# Minibinder design against a cyanobacterial transposase helix-turn-helix protein

The binder covers a mostly helical surface of its target, the Transposase Helix-turn-helix domain-containing protein from Cyanophyceae. Leucine, isoleucine, valine and phenylalanine side chains form a nonpolar stretch there, with polar and charged residues around it. The binder is a 77-residue minibinder with two helices. All structures here are computed, and every statement about binding rests on calculation rather than experiment.

Target sequence: MRYRQALKMSTSDFKRTYGVSQETFQKMIEVVLKAKIGKRGCHSKLSIPDQILLTLQYLREYRTFFHIAQDWGVHESTAYRIVRRIEDVLIKSEEFRLPSQRQLQKSG

Starting binder sequence: DREERERKLREAREELKQKQEEELSALQRLIKVKREAEESGGETEEQKEEIESLRDDAYHASERMSELREEIRKLEQ

Structure prediction before any mutation:
């Protein structure tokens, strides 16, 4: 499903489809764009938001890379590379690291 | 009156931010578990249970966020 179509979904439908809120998806777009992986990714038949949606679908469902690739019209190896790149960026991002129970005692 | 409304808004917005962080943390952990499973050639039953628990955590955080957004909307009227 393309990014522009996903933006037209209701909040409820988006969460059921991708497993996250639209707010979190927007945050993921910001994080990935800051990492600038799209400049180097020659697999850019899919925009960065599309690559994130593909990755979320993989994480949400029991689908293999074969099935994800069929759904998105890309080669299986391309789907694999996209997912790994997006995952690497998201794991590495400090903006995604949750302080453990706010043990830092910081206001705000 | 007005001070009470602004206090409620501040508290709701703070909880909303906290729930977004919880959703993001659950997603980060989910990615790590699935990556581990793939390196091992598949998901163990223990990993399947953890993945499902993390999906539930993300879902519940997202549902609370929806509730908080509606509360904030009413308070801003």
């Amino acid at each position: 499903m393309r990014y522009r179509q996903a933006l037209k979904m209701s909040t409820s439908d988006f969460k059921r489809t991708y497993g996250v809120s639209q707010e979190t998806f927007q945050k993921m777009i910001e994080v990935v764009l800051k990492a600038k992986i799209g400049k180097r990714g020659c697999h850019s038949k899919l925009s960065i938001p599309d690559q994130i949606l593909l990755t979320l679908q993989y994480l949400r469902e029991y689908r293999t890379f074969f099935h994800i690739a069929q759904d998105w019209g890309v080669h299986e190896s391309t789907a694999y590379r996209i997912v790994r790149r997006i995952e690497d960026v998201l794991i590495k991002s400090e903006e995604f690291r949750l302080p453990s129970q706010r043990q830092l005692q910081k206001s705000g | 009156d007005r001070e009470e409304r602004e206090r409620k808004l501040r508290e709701a917005r703070e909880e909303l931010k906290q729930k977004q962080e919880e959703e993001l943390s659950a997603l980060q952990r989910l990615i790590k578990v699935k990556r581990e499973a793939e390196e091992s050639g598949g998901e163990t039953e223990e990993q399947k249970e953890e993945i499902e628990s993390l999906r539930d955590d993300a879902y519940h955080a997202s549902e609370r966020m929806s509730e908080l957004r509606e509360e904030i909307r009413k308070l801003e009227q």

In the starting model, binder helix 1 lays Leu24, Leu27 and Ile31 along the nonpolar stretch, with Glu23 making hydrogen bonds toward one end and Arg35 making salt bridges toward the other. Helix 2 reaches target Lys15, Glu23 and Arg60. Each round makes one or more binder mutations in the template, meaning the best design so far, and is judged against it.

1. Glu14Asp leaves the design about as likely to bind, by the model. Neither side chain at this helix 1 position keeps up a contact with the target, so shortening the acid by one carbon presumably goes unnoticed at the interface. The starting design remains the template.

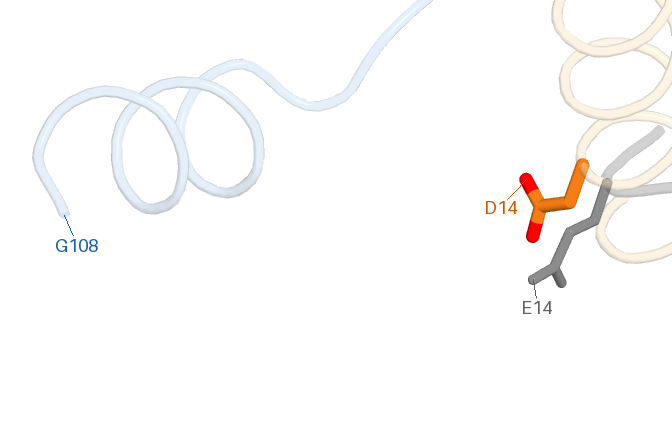
Glu14Asp is shown with target Gly108, the old side chain in gray, the new one in orange and the target in blue. Only one of the repeated predictions is pictured each time, with dashes for its possible hydrogen bonds; the text goes by what most predictions agree on, which may be fewer bonds.

2. Glu21Asp/Leu24Arg/Arg35Tyr/Glu38Phe makes binding far less likely in the model. In the template, binder Glu21 only grazes the target, Leu24 rests on target Thr24 and Phe96, Arg35 forms salt bridges with target Glu87 and Asp88, and Glu38 pairs with target Arg84. The variant cannot be placed with confidence, so its contacts are unknown. Putting a charge in a nonpolar site and stripping salt bridges from helix 1 are both plausible costs, but the four mutations cannot be separated. None is kept.

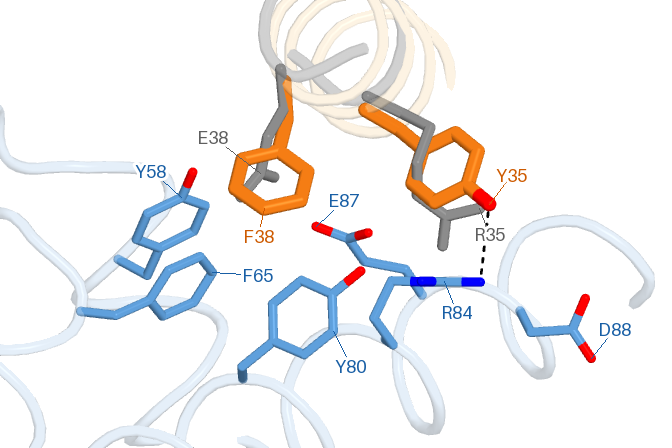
Arg35Tyr and Glu38Phe appear with target Tyr58, Phe65, Tyr80, Arg84, Glu87 and Asp88.

3. With Glu21Gln/Glu23Arg/Met65Ala/Arg69Leu, the model finds the design far less likely to bind. Binder Glu23 normally lies against target Val20 and Thr24, hydrogen bonding to Thr24 and to both the backbone and side chain of target Ser21. On helix 2, Met65 touches the target's own Glu23, and Arg69 forms a salt bridge with it. The mutations could disrupt both sets of contacts, though no reliable pose emerges to show how. The template stands.

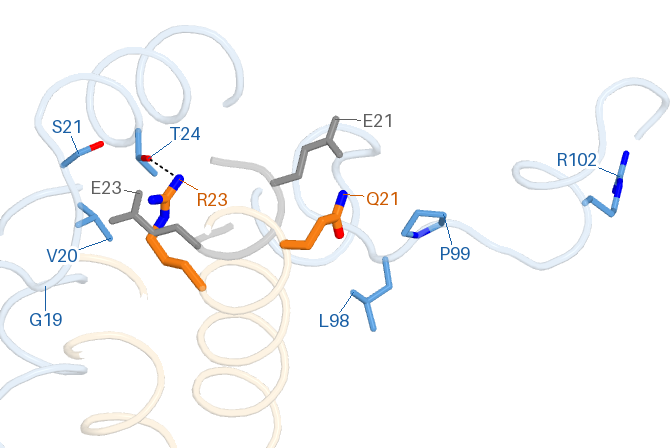
Glu23Arg and Glu21Gln are drawn with target residues including Val20, Ser21, Thr24, Leu98 and Pro99.

4. Glu23Leu gives a design that is far less likely to bind, according to the model. Leucine cannot accept the hydrogen bonds that the binder's glutamate takes from target Ser21 and Thr24, and the complex has no dependable pose. Because this mutation is made alone, it suggests that the carboxylate anchors helix 1 where a target loop runs into a helix. The template keeps Glu23.

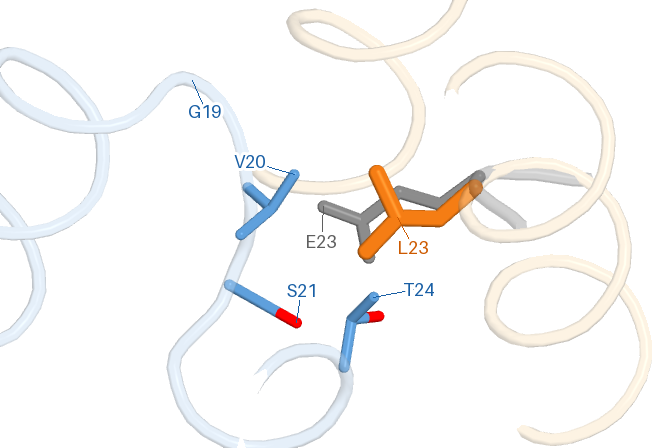
Glu23Leu is laid onto the earlier design's pose, beside target Gly19, Val20, Ser21 and Thr24.

5. Glu38His/Tyr59Asp gives a design that is more likely to bind, by the model. On helix 1, position 38 gives up its salt bridge with target Arg84, and the histidine ring settles against target Phe65. On helix 2, Tyr59 has no lasting contact, whereas Asp59 forms a salt bridge with target Arg60. A ring beside an aromatic residue and an acid beside a base are both sensible matches, and either could account for the gain. Both mutations enter the template.

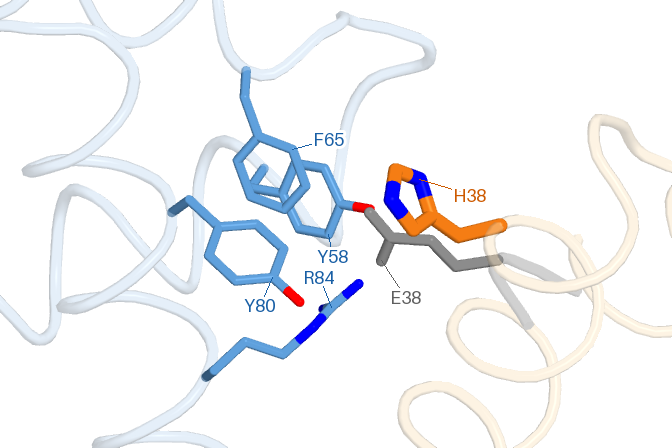
Glu38His is shown among target Tyr58, Phe65, Tyr80 and Arg84.

6. Gln20His/Glu52Tyr lowers the modelled likelihood of binding. Binder Gln20 only brushes the target from helix 1, while His20 leans on target Glu23. On helix 2, Tyr52 lacks even the faint contact that Glu52 has with target Tyr62. Elsewhere, binder His38 gains target Tyr80, but binder Glu23 stops packing against target Thr24, and binder Gln28 loses its hydrogen bond to the backbone of target Leu90. These indirect losses may outweigh the gains. The pair is dropped.

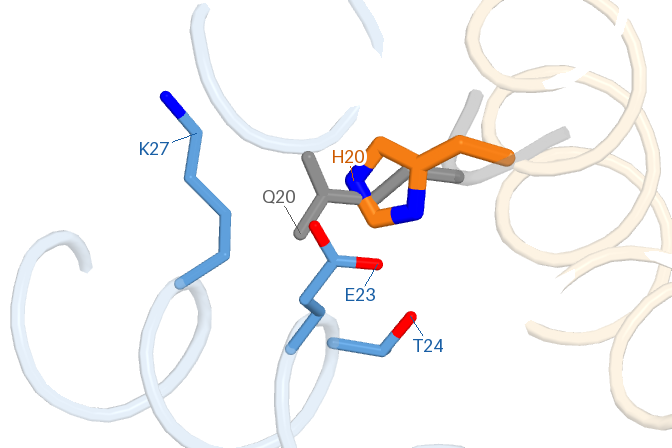
Gln20His appears with target Glu23, Thr24 and Lys27.

7. After Glu23Leu/Arg35Ile, predicted binding is far less likely. The mutations remove the binder groups that hydrogen bond to target Ser21 and Thr24 and to the backbone of target Arg84, along with the charge that pairs with target Glu87 and Asp88. The model offers no trustworthy placement. Glu23Leu alone has this effect in round 4, so the result says little about binder Arg35. The template is unchanged.

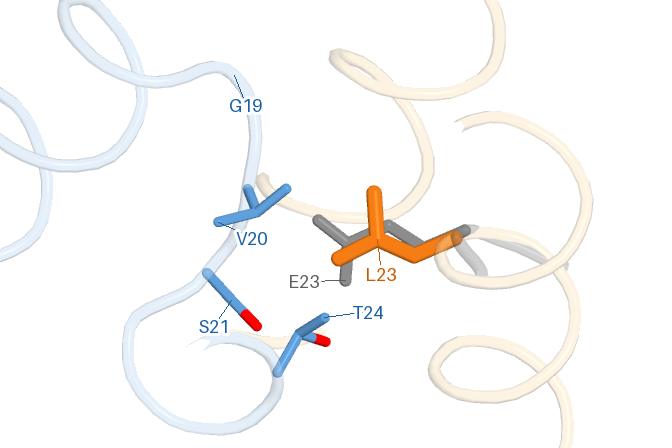
Glu23Leu is superimposed on the earlier design's pose, with target Gly19, Val20, Ser21 and Thr24.

8. For Glu23Phe/Arg35Lys, the model again rates binding far less likely. Lysine keeps the positive charge at binder position 35, although it has fewer hydrogen bond donors than arginine. Phenylalanine, like leucine, offers no carboxylate to target Ser21 and Thr24. That makes position 23 the likelier cause, but the pose is uncertain and a cost from the lysine cannot be excluded. Neither mutation is retained.

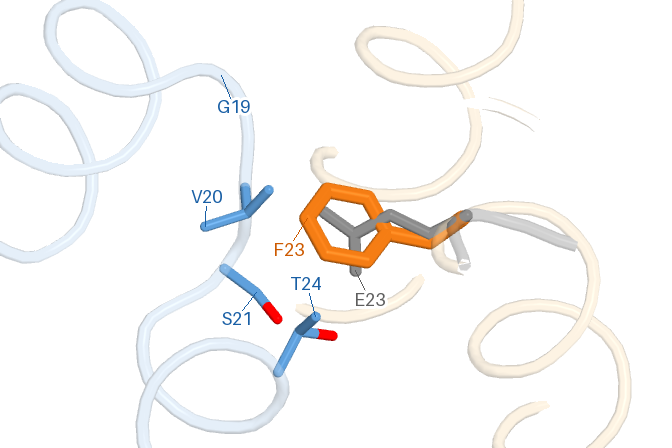
Glu23Phe is laid onto the earlier design's pose, next to target Gly19, Val20, Ser21 and Thr24.

9. Leu24Trp/Arg55Met makes binding more likely in the model. In the current template, binder Leu24 touches only target Phe96. Tryptophan reaches that residue as well as target Thr24, Lys27, Met28, Val31, Leu90 and Ser93, apparently filling a largely nonpolar pocket. On helix 2, Met55 stays against target Arg60 but gives up the arginine's hydrogen bonds to target Tyr62 and the backbone of target Leu59 and Arg60. Binder Lys34 meanwhile gains hydrogen bonds to the backbone of target Tyr58 and Leu59. The large indole ring is an attractive explanation, although it is not tested alone. Both mutations are carried forward.

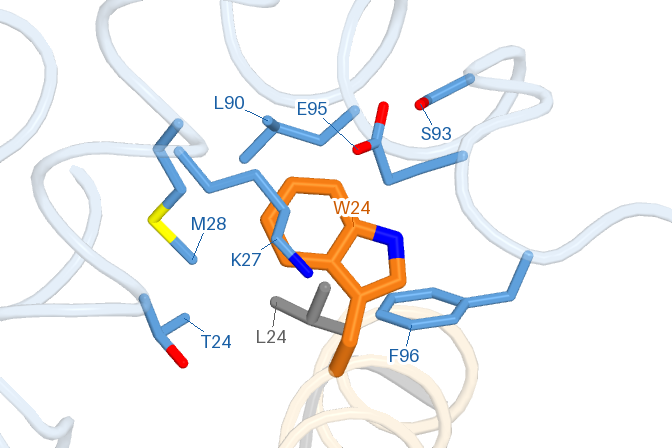
Leu24Trp is drawn with target residues including Thr24, Lys27, Met28, Leu90, Ser93 and Phe96.

10. Glu23Ala/Lys48Pro leaves the design less likely to bind, by the model. Binder Ala23 keeps none of the glutamate's contacts, and the pose shifts. Pro48 in helix 2 now meets target Tyr62, where the lysine has no regular partner, but binder Trp24 loses target Thr24 and Met28. The missing hydrogen bonds may let the binder slide, and proline may also distort its helix. The template stays as it is.

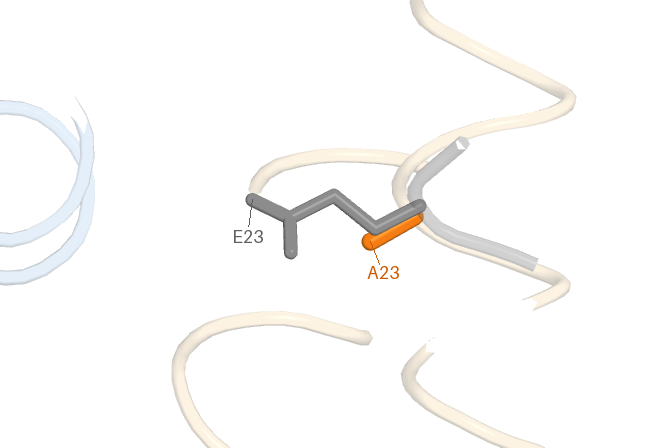
Glu23Ala is shown with the old binder laid onto the new pose and no target residue near enough to draw.

11. With Gln20Gly/Lys34Asn, the computed likelihood of binding falls. Binder Lys34 lies along target Leu59 and hydrogen bonds to the backbone of target Tyr58 and Leu59, which the shorter asparagine scarcely reaches. Position 20 makes only glancing contact before and after, but glycine tends to destabilize a helix. Lost reach, a looser helix 1 or both could be responsible. The mutations are discarded.

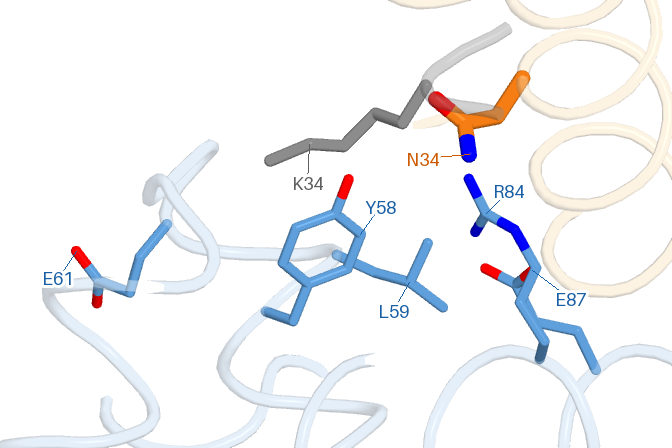
Lys34Asn appears with target Tyr58, Leu59, Glu61, Arg84 and Glu87.

12. Glu21Lys/Asp59Ala yields a design the model considers less likely to bind. Binder Lys21 keeps the glutamate's contact with target Phe96 and adds target Leu98, while Ala59 forfeits the salt bridge with target Arg60. Binder Lys34 also loses one of its hydrogen bonds to the target backbone. Read with round 5, this suggests that an acid at position 59 is useful, though a second mutation accompanies it each time. The template keeps both acids.

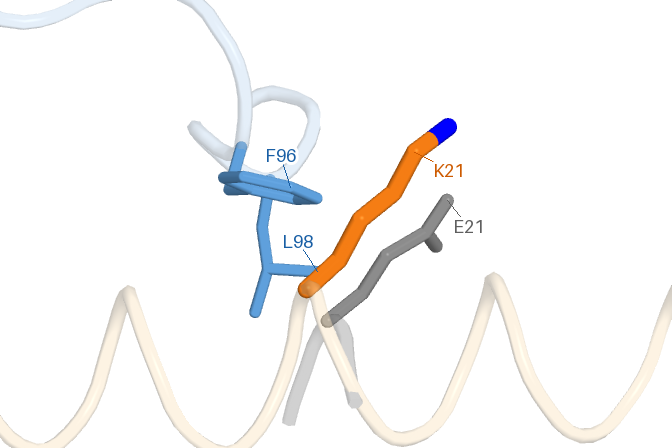
Glu21Lys is shown beside target Phe96 and Leu98.

13. Arg13Lys makes no appreciable difference to the predicted likelihood of binding. Neither basic residue engages the target from this part of helix 1. A new packing contact between binder Arg69 and target Glu23 brings no evident benefit, and the mutation is not adopted.

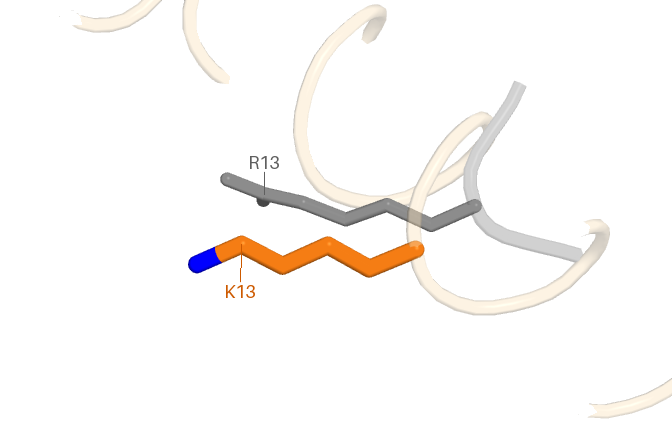
Arg13Lys is shown with no target residue close enough to be drawn.

14. Ile31Met makes the design more likely to bind, according to the model. Both side chains sit on helix 1 against the same target residues: Leu59, Glu87, Leu90 and Ile91. Among the changes elsewhere, binder His38 picks up target Tyr80, while binder Glu23 loses its hydrogen bonds to target Ser21. The contacts do not clearly explain the gain, though the flexible, unbranched methionine may fit this patch more comfortably. Met31 joins the template.

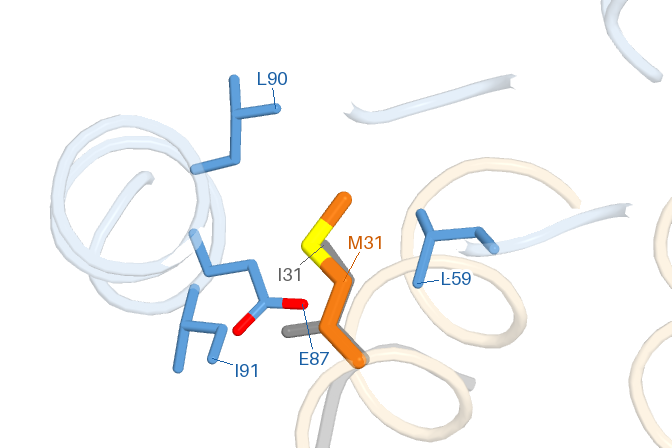
Ile31Met is drawn among target Leu59, Glu87, Leu90 and Ile91.

15. Glu21Ala/His60Ala/Ser62Ile/Arg69Lys raises the modelled likelihood of binding. On helix 2, Ile62 keeps the serine's contact with target Lys15 and adds a nonpolar one with target Val20. The other mutated positions behave as before: 21 rests on target Phe96 and Leu98, 60 has no regular partner, and 69 pairs with target Glu23. Binder Glu23 regains its hydrogen bonds to target Ser21 and binder Glu63 forms a salt bridge with target Lys15, although binder Trp24 loses target Val31. The added packing may help, but no single mutation can take the credit. All four pass into the template.

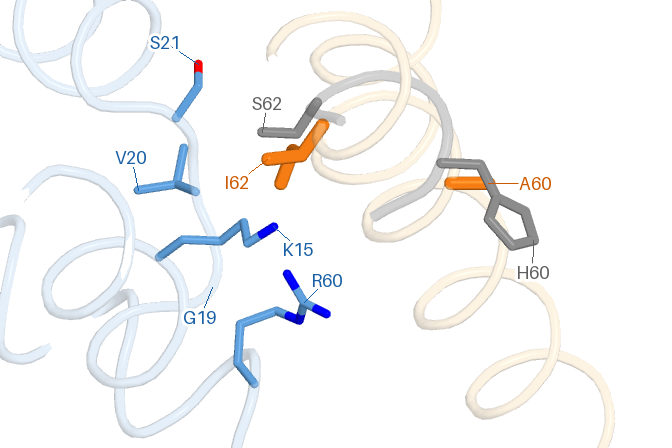
Ser62Ile and His60Ala appear with target Lys15, Gly19, Val20, Ser21 and Arg60.

16. For Gln28Glu/Lys32Glu/Met55Ile/Ile62Ala, the model finds binding far less likely. On helix 1, position 28 exchanges hydrogen bonds to the backbone of target Leu90, Ile91 and Ser93 for a salt bridge with target Arg97, and position 32 lets go of target Ile91. On helix 2, Ile55 only skims target Arg60, whereas methionine lies against both it and target Tyr62, and Ala62 falls short of target Val20. Thinner packing on both helices probably contributes, and two new acids may be unwelcome near target Glu87 and Asp88. The set is rejected.

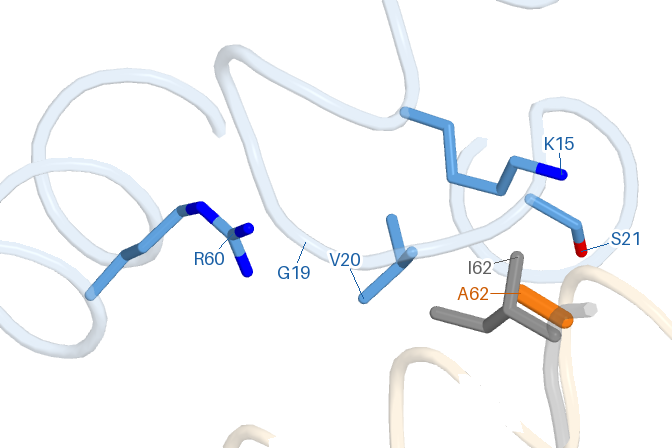
Ile62Ala is shown with target Lys15, Gly19, Val20, Ser21 and Arg60.

17. Gln28Leu/Lys48Arg produces a design about as likely to bind as the template, by the model. Binder Leu28 replaces the glutamine's hydrogen bonds with packing against target Leu90 and Glu94, and position 48 stays out of steady contact. Some packing is lost elsewhere, including that of binder Trp24 with target Phe96. The hydrogen bonds from position 28 therefore seem replaceable, and their loss alone is unlikely to explain round 16. The template is retained.

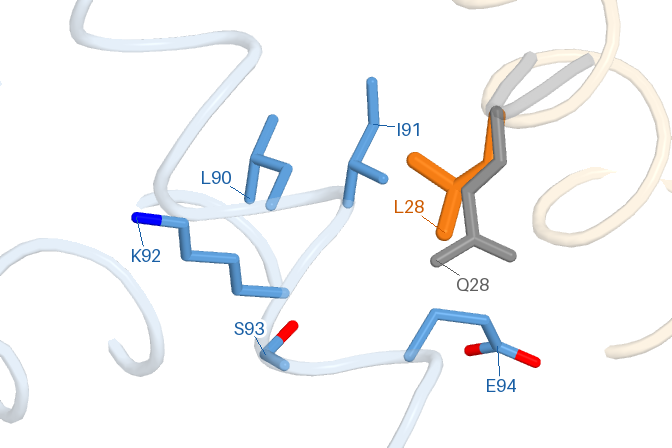
Gln28Leu is drawn with target Leu90, Ile91, Lys92, Ser93 and Glu94.

18. After Ala58Ile, the computed likelihood of binding is much the same. The larger helix 2 side chain turns a marginal touch on target Arg60 into a packing contact, and binder Trp24 regains target Val31. The salt bridge between binder Glu63 and target Lys15 disappears. These changes may cancel, or each may matter little. The template keeps Ala58.

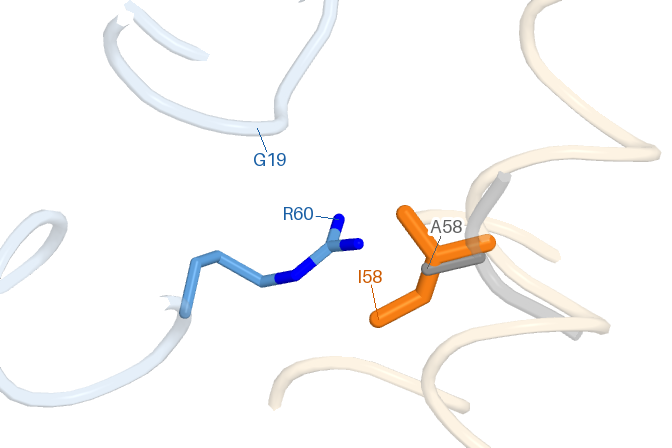
Ala58Ile appears beside target Gly19 and Arg60.

19. Glu49Arg/Glu63Ala leaves predicted binding about as likely as before. Position 49 on helix 2 has no consistent target partner with either charge. Binder Ala63 loses the salt bridge with target Lys15, but binder Asp59 now pairs with that lysine, which may compensate. Neither mutation is taken up.

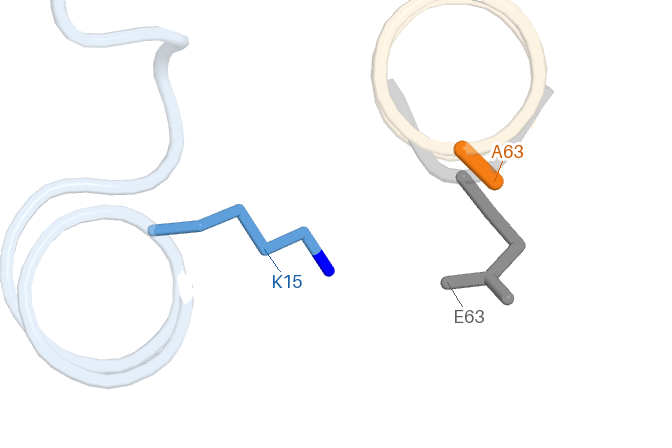
Glu63Ala is shown with target Lys15.

The best design overall is the template from round 15, which carries Glu21Ala/Leu24Trp/Ile31Met/Glu38His/Arg55Met/Tyr59Asp/His60Ala/Ser62Ile/Arg69Lys. By the model it is far more likely to bind than the starting design, and its interface is predicted with confidence.

Final binder sequence: DREERERKLREAREELKQKQAEEWSALQRLMKVKREAHESGGETEEQKEEIESLMDDADAAIERMSELKEEIRKLEQ

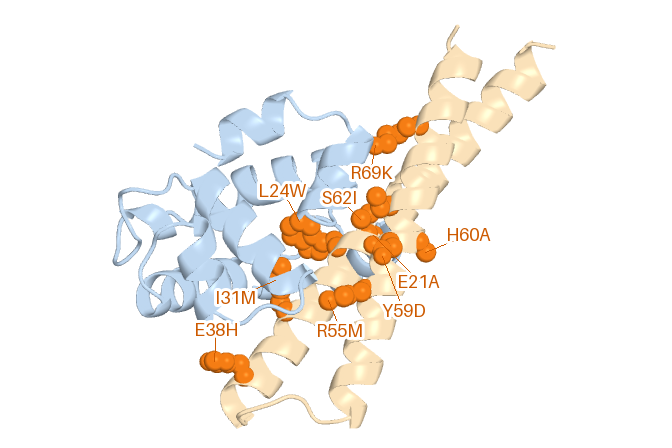
The whole final complex has the target in pale blue, the binder in pale orange and the side chains that differ from the start as orange spheres.

Against this target, the predictions favor a helix 1 that combines a polar anchor with nonpolar packing. The clearest preferences, each supported by a single mutation, are glutamate at binder position 23, facing target Ser21 and Thr24, and methionine over isoleucine at 31, against target Leu59, Leu90 and Ile91. Combined mutations support tryptophan at 24 for the pocket around target Met28 and Phe96, a long hydrogen bond donor such as lysine at 34, and histidine at 38 beside target Phe65 and Tyr80. Binder Arg35 complements target Glu87 and Asp88 and is reasonable to keep, although its contribution is never isolated.

On helix 2, again on the evidence of combined mutations, the predictions favor methionine at 55 and aspartate at 59 around target Arg60, and isoleucine at 62 against target Val20. A basic residue at 69 maintains the pairing with target Glu23. Binder positions 13, 14, 49, 58 and 63 tolerate the substitutions tried, as do 28 with leucine and 48 with arginine. The chief thing to avoid is replacing binder Glu23, since every variant without it is predicted to be less likely to bind. More tentatively, the predictions argue against a charge at 24, acids at 28 and 32, shortened side chains at 34, 59 and 62, and glycine or proline within the helices.